The target is a PEP-CTERM protein-sorting domain-containing protein from Betaproteobacteria: MKKIGSSIAGLALAATAAFAAPVQANLVTNGGFETGDFSGWAQTGESDFNGVQCAGPGASVYAGNCSAYFGPFSSQGGIAQTIGVGSIGKMWSLSFAFMPDGGMPSSFTVSFGGKTLLSITDPVASDYMVYQFSGFTTAENMTLSFDFFDPVGFLSLDEVSVTAVPEPATTALMGAALAGLLVMRRRKAS

The starting design is a 64-residue minibinder: VEFPNYDDDDDDENDSILAKRRRKVYRAMIEELEKLPDDNTEGREWLEERIRLTSERIKEELKQ

Computed backbone of the complex, before any changes:
Amino acid sequence: MKKIGSSIAGLALAATAAFAAPVQANLVTNGGFETGDFSGWAQTGESDFNGVQCAGPGASVYAGNCSAYFGPFSSQGGIAQTIGVGSIGKMWSLSFAFMPDGGMPSSFTVSFGGKTLLSITDPVASDYMVYQFSGFTTAENMTLSFDFFDPVGFLSLDEVSVTAVPEPATTALMGAALAGLLVMRRRKAS
Amino acid sequence: VEFPNYDDDDDDENDSILAKRRRKVYRAMIEELEKLPDDNTEGREWLEERIRLTSERIKEELKQ
């Protein structure tokens, strides 16, 4: 009698924990800059020395064929995109690859939904580094912004991705609870 | 202060995309310096140093 309840609860939890996270579609339009331009993005601030670079001598691409570069020298400049993230309180995940060339002064700022997620002053020259953040939506549409300043050099960005993170624990717990209730009802009925 | 002239006609087919971009920015910085008022001493000095540093990076890339 008591053994069946433990087995059902353990199985339901294990089945929930065992299914691989589904591949989530990237909510960012042209996040890899593979169009060869800033299609899908609004350019913000000083834009004359920003662009998309594609494979060739001196192009620094993290993935695919193209990446973005930014060299605003008079004031900050960058790109922004309003992301339809769904309902409020939904979990999101953001990732991007960033490569600084070590110019000074320089800065890199990432904001999402009006909240600053990353602010780096005078980043040291490096190869591409991947940054990851998560949080919860505060609106059905949230603006993702990247802002740059690099008078002496260029900062590079690639593989911008925002996904809705599945809530498998909550959904699976609700499903397991419902399944458990249905099993108990069948046993009672019989 | 004398700043080297890197116009578009100086681009070599062997130059990297980065070197070509640096020359474009370099020329734009010089144009901005020419627009700054003479009495904006701090703004002019800041920009002149950035122009000098950009020129040094261009020189380094041409050696490759």

The target site is largely nonpolar and built mostly from loops. Binder helix 2 lies against target Phe49, Tyr69, Phe73 and Phe154, while helix 3 covers target Pro105, Phe149, Pro151 and Val152. Target Gln53 and Asp101 provide polar partners.

All structures and outcomes here are computed predictions, untested by experiment. Each mutant is made from, and compared with, the template, meaning the best design so far. Mutations always refer to the binder.

## Mutant 1: Ile17Val

Ile17Val shortens a helix 2 residue whose backbone hydrogen-bonds to that of target Pro57. Predicted affinity falls, and the binder cannot be placed reliably. Valine could make the same backbone bond, so this contact does not explain the loss.

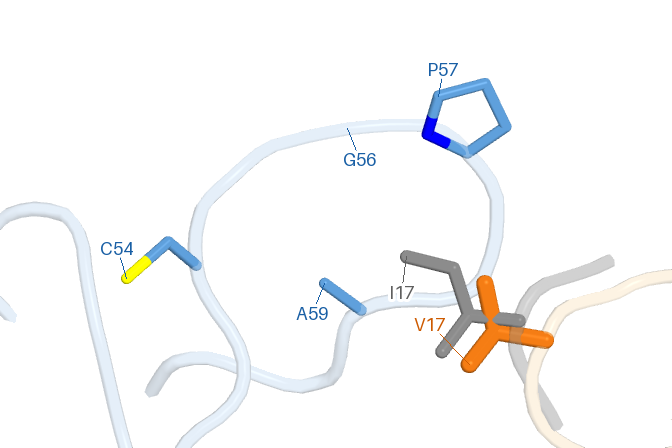
Ile17Val near target Cys54, Pro57 and Ala59, with the old side chain gray, the new one orange and target residues blue. These views use one predicted model apiece and draw its polar contacts as dashes; the discussion ignores those that don't recur across predictions.

## Mutant 2: Ile17Lys, Glu32Lys

Lysines replace Ile17, bonded to target Pro57, and Glu32, which rests against target Phe73 farther along helix 2. The modelled interface deteriorates, leaving the binding mode uncertain. Added positive charge may be unfavorable, but neither mutation can be blamed individually.

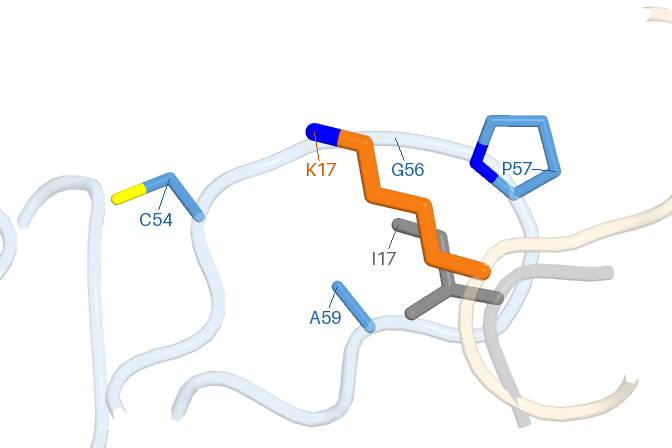
Ile17Lys overlaid on the template's pose, beside target Cys54, Pro57 and Ala59.

## Mutant 3: Leu53Lys

Leu53Lys alters a helix 3 residue touching target Val152. Predicted affinity drops, and no dependable pose emerges. A charged amine is probably a poor substitute for leucine beside a nonpolar partner.

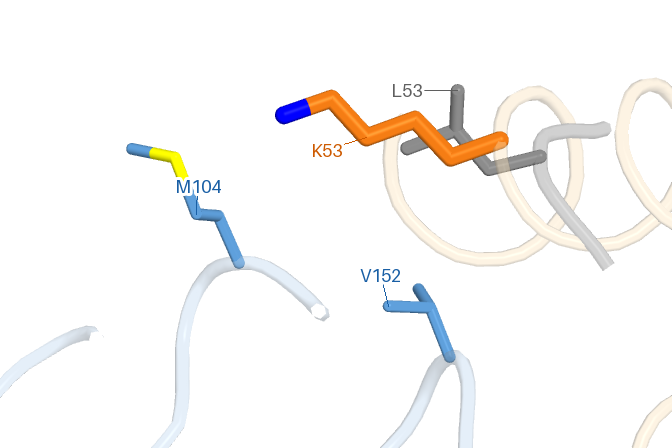
Leu53Lys with target Met104 and Val152.

## Mutant 4: Met29Leu

Met29Leu changes a helix 2 side chain lying against target Phe73 and Pro151. The modelled interface worsens, and the binder's placement is unresolved. Branched leucine may fit less readily here than flexible methionine.

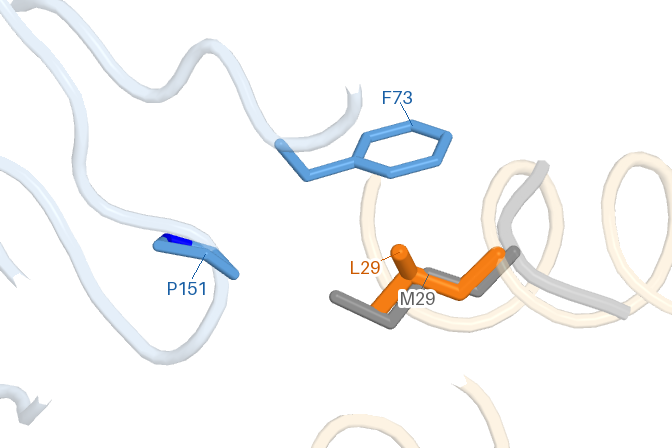
Met29Leu superposed on the template's pose, with target Phe73 and Pro151.

## Mutant 5: Leu18Phe, Arg21Phe, Ala28Gly, Leu47Phe

In helix 2, Leu18 touches target Phe154, Arg21 hydrogen-bonds to target Gln53 and lies along Tyr69 and Phe154, and Ala28 meets target Phe49 and Phe73. Leu47, in helix 3, grazes target Phe73. With all four replaced, predicted affinity falls and no convincing complex forms. The new rings may crowd the interface, or glycine may weaken the helix.

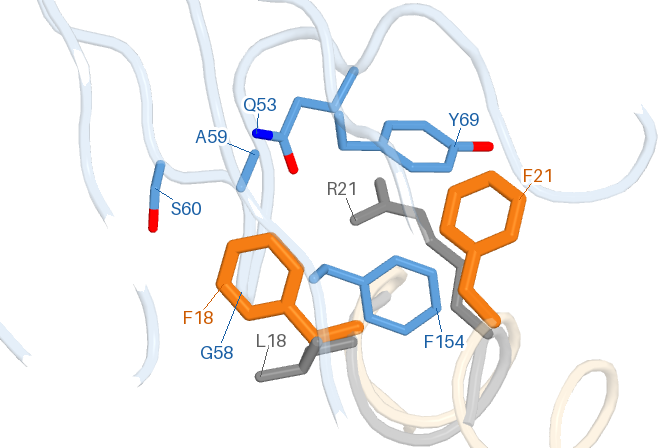
Arg21Phe and Leu18Phe on the template's pose, near target Gln53, Tyr69 and Phe154.

## Mutant 6: Arg50Met

Arg50Met removes a charge from helix 3, where arginine contacts target Pro105, Pro151 and Val152. The modelled interface improves greatly, and this mutant becomes the template. Met50 keeps both proline contacts but not the valine. It probably covers this nonpolar patch without the cost of stripping water from a charged group.

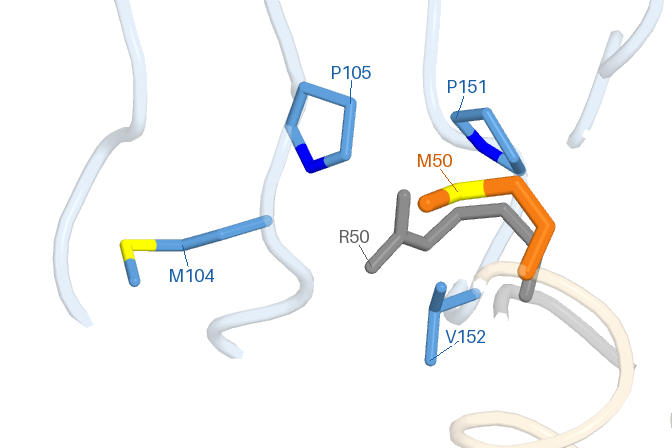
Arg50Met among target Met104, Pro105, Pro151 and Val152.

## Mutant 7: Asp10Glu, Arg21Met

Asp10, in helix 1, has no persistent target contact, whereas Arg21 hydrogen-bonds to target Gln53 and touches Tyr69 and Phe154. Predicted affinity rises, and both mutations are carried forward.

Glu10 remains uninvolved. Met21 gives up the hydrogen bond but keeps both rings and adds target Phe49. Binder Ser16 now meets target Gly58, binder Ile17 meets target Gln53 and Tyr69, and binder Val25 loses target Phe154. Methionine plausibly suits these aromatic surroundings, although its effect is not isolated.

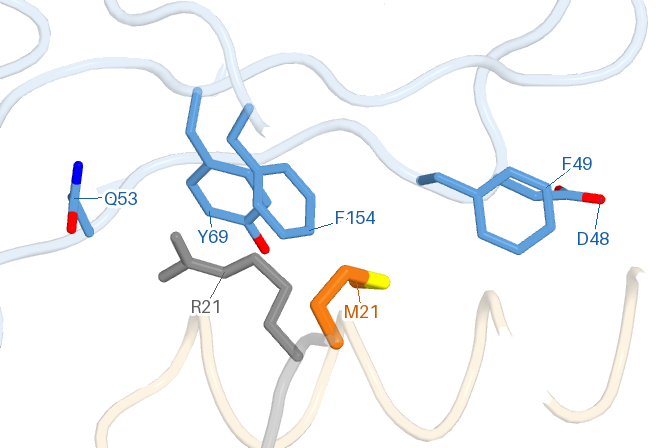
Arg21Met with target Phe49, Gln53, Tyr69 and Phe154.

## Mutant 8: Ile17Arg, Leu18Ala

Binder Ile17 and Leu18 both contact target Gln53 and Tyr69, and Leu18 also reaches target Phe154. Replacing them makes the modelled interface deteriorate sharply. Arg17 hydrogen-bonds to the backbone of target Gly36 and Val52, and the Ala18 backbone bonds to target Gln53. Both still touch Tyr69, but position 18 loses Phe154. The new polar bonds apparently fail to compensate for reduced nonpolar packing.

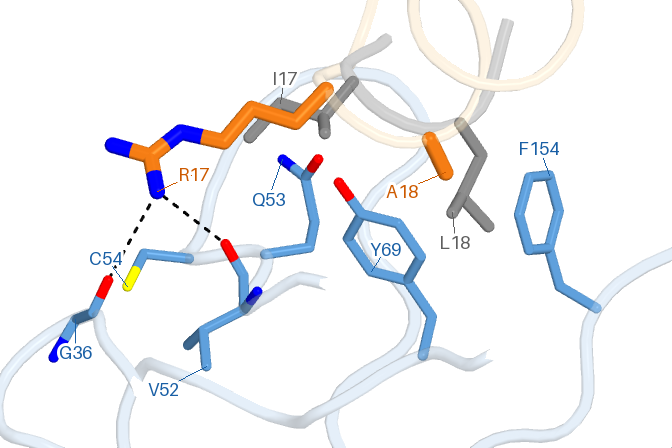
Ile17Arg and Leu18Ala with target Gly36, Val52, Gln53, Tyr69 and Phe154.

## Mutant 9: Leu18Val

Leu18Val trims the side chain facing target Gln53, Tyr69 and Phe154. Predicted affinity is essentially unchanged, so the template stays. Val18 retains both aromatic partners, suggesting that its contact with Gln53 is dispensable.

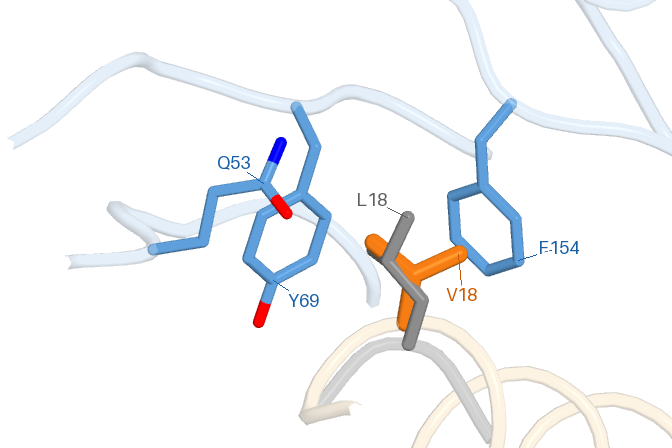
Leu18Val beside target Gln53, Tyr69 and Phe154.

## Mutant 10: Asn14Ser

Asn14Ser affects a loop residue that only brushes target Pro57. The modelled interface holds steady, and the mutation is not kept. Ser14 has no lasting contact, so the original one probably contributes little.

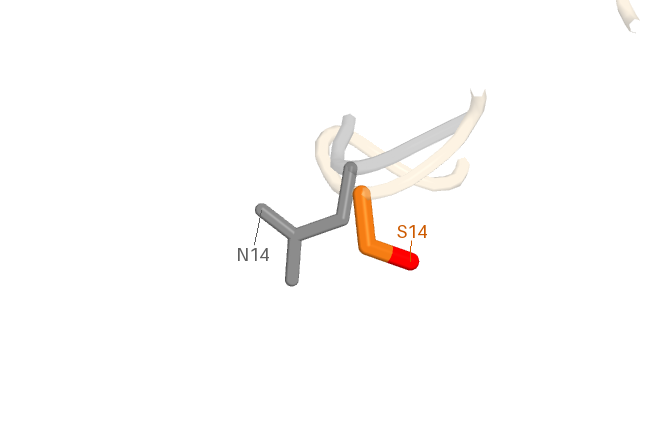
Asn14Ser, with no target residue close enough to draw.

## Mutant 11: Arg22Ser

Arg22Ser shortens a helix 2 residue that hydrogen-bonds to the backbone of target Val152 and leans on target Phe154. Predicted affinity falls steeply, and the binder has no well-defined placement. Serine is probably too short for either interaction.

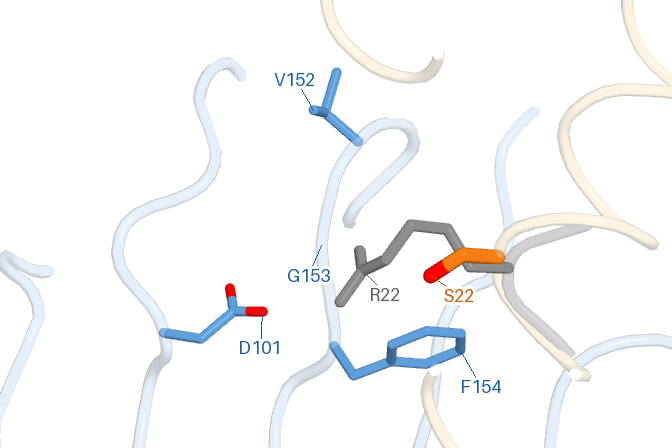
Arg22Ser overlaid on the template's pose, near target Asp101, Val152 and Phe154.

## Mutant 12: Glu13Pro

Glu13Pro changes a loop position without a regular target partner. Little happens to predicted affinity, and the template is retained. Pro13 also lacks stable contacts, and the loop seems to tolerate its restricted backbone.

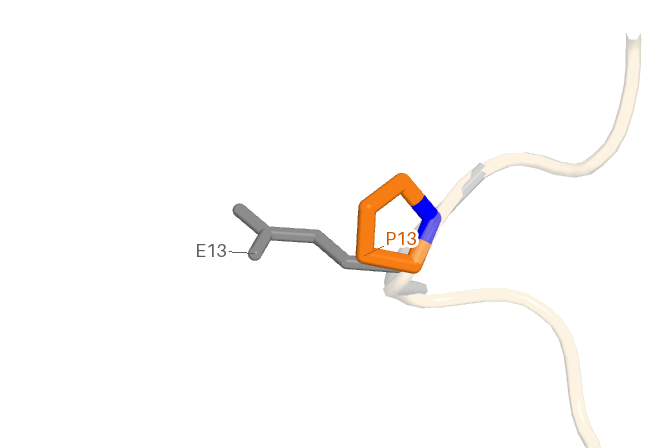
Glu13Pro, with no target residue in drawing range.

## Mutant 13: Arg22Phe, Leu53Ile

Binder Arg22 engages target Phe154 and the Val152 backbone, while binder Leu53 rests on that same valine. The modelled interface deteriorates severely, with no reliable pose. Phenylalanine cannot supply arginine's side-chain hydrogen bond, consistent with the Arg22Ser result, though isoleucine's different branching may also matter.

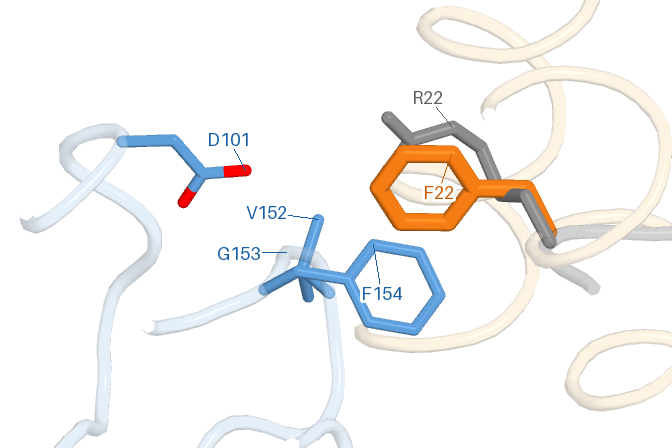
Arg22Phe superposed on the template's pose, with target Asp101, Val152 and Phe154.

## Mutant 14: Asp15Leu, Ile17Val, Leu18Val, Leu62Arg

Loop residue Asp15 and helix 3 residue Leu62 lack steady target contacts. Binder Ile17 and Leu18 share target Gln53 and Tyr69, with Leu18 also touching Phe154. Predicted affinity rises, and all four mutations enter the template.

Val17 keeps both partners, Val18 keeps the two rings, and Leu15 and Arg62 remain unengaged, so the contacts do not explain the gain. Leu18Val alone is neutral and Ile17Val is unfavorable in the starting design, suggesting that the other mutations or the changed context matter.

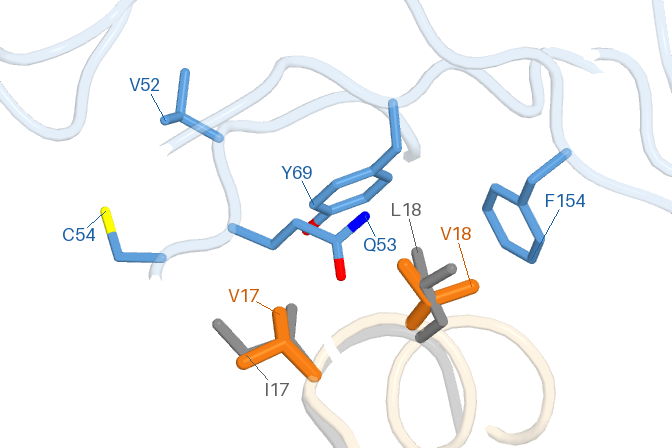
Leu18Val and Ile17Val beside target Gln53, Tyr69 and Phe154.

## Mutant 15: Glu13Gln

Glu13Gln neutralizes a loop residue that now grazes target Pro57. The modelled interface is about as good as before, and the template stands. Gln13 makes no persistent contact, and the charge here appears unimportant.

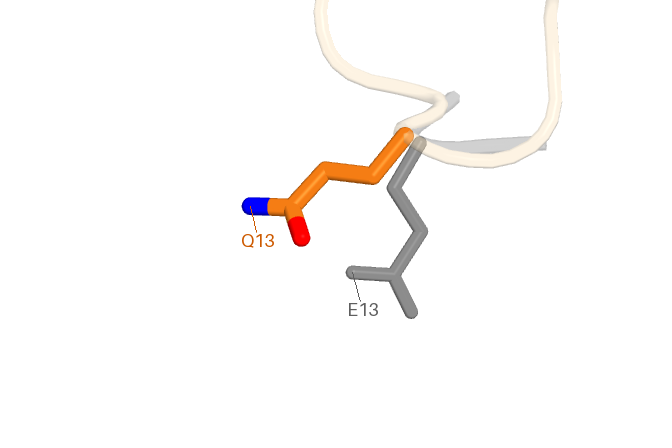
Glu13Gln, with no target residue near enough to show.

## Mutant 16: Leu47Pro

Leu47Pro replaces a helix 3 residue now seated against target Phe73. A large fall in predicted affinity follows, and the pose becomes uncertain. Proline lacks the backbone NH needed for helical hydrogen bonding and probably distorts the helix, besides removing leucine's packing.

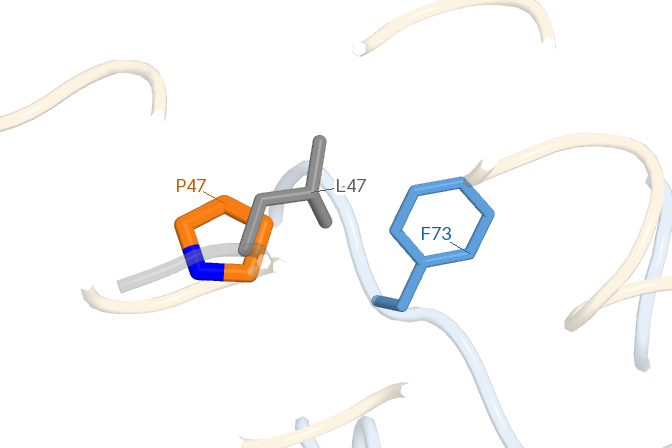
Leu47Pro laid onto the template's pose, beside target Phe73.

## Mutant 17: Met21Ala

Met21Ala truncates the side chain contacting target Phe49, Tyr69 and Phe154. Predicted affinity barely moves, and the template keeps methionine. Ala21 loses Phe49 but still meets the other two rings. The gain in mutant 7 may therefore owe more to removing arginine than to adding methionine.

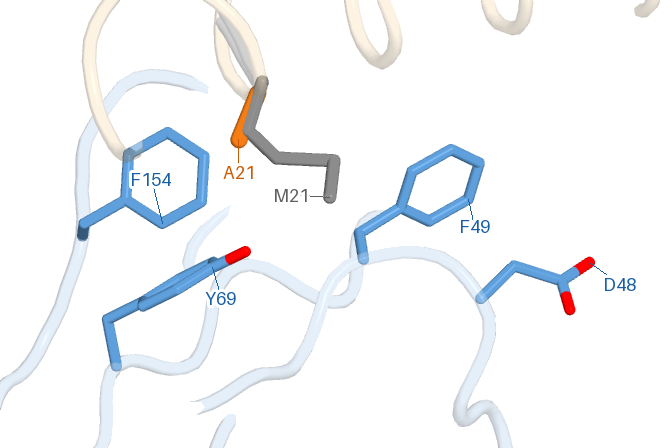
Met21Ala with target Phe49, Tyr69 and Phe154.

## The resulting design

Mutant 14 is the best design, with a confidently modelled interface far better than the starting one. It carries Asp10Glu, Asp15Leu, Ile17Val, Leu18Val, Arg21Met, Arg50Met and Leu62Arg.

Its sequence is: VEFPNYDDDEDDENLSVVAKMRRKVYRAMIEELEKLPDDNTEGREWLEEMIRLTSERIKEERKQ

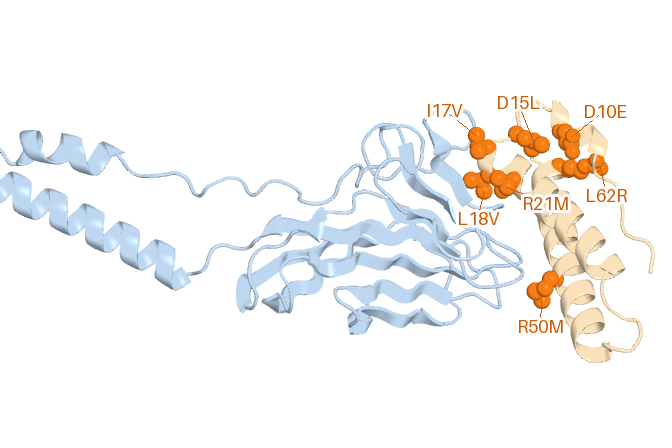
The whole final complex, with the target pale blue, the binder pale orange and side chains that differ from the start as orange spheres.

The predictions favor a mostly nonpolar face across two helices. On helix 2, aliphatic residues at 17 and 18 cover target Tyr69, with methionine or alanine at 21 alongside. Binder Lys24, Val25, Ala28, Met29 and Glu32 extend the surface over target Phe49 and Phe73, and methionine is preferred to leucine at 29. On helix 3, Trp46, Leu47, Met50 and Leu53 meet the target's nonpolar residues. Methionine in place of arginine at 50, against the target's prolines, gives the clearest single gain.

Two binder arginines supply polar contacts: Arg22 bonds to the backbone of target Val152 and appears important, while Arg57, never varied, forms a salt bridge with target Asp101. Loop positions 13 and 14 tolerate the substitutions tried.

The predictions disfavor replacing Arg22, placing lysine at 53 and putting proline at 47. Less certainly, because these mutations come in combinations, they also disfavor positive charge at 17 and bulky rings at 18 and 21.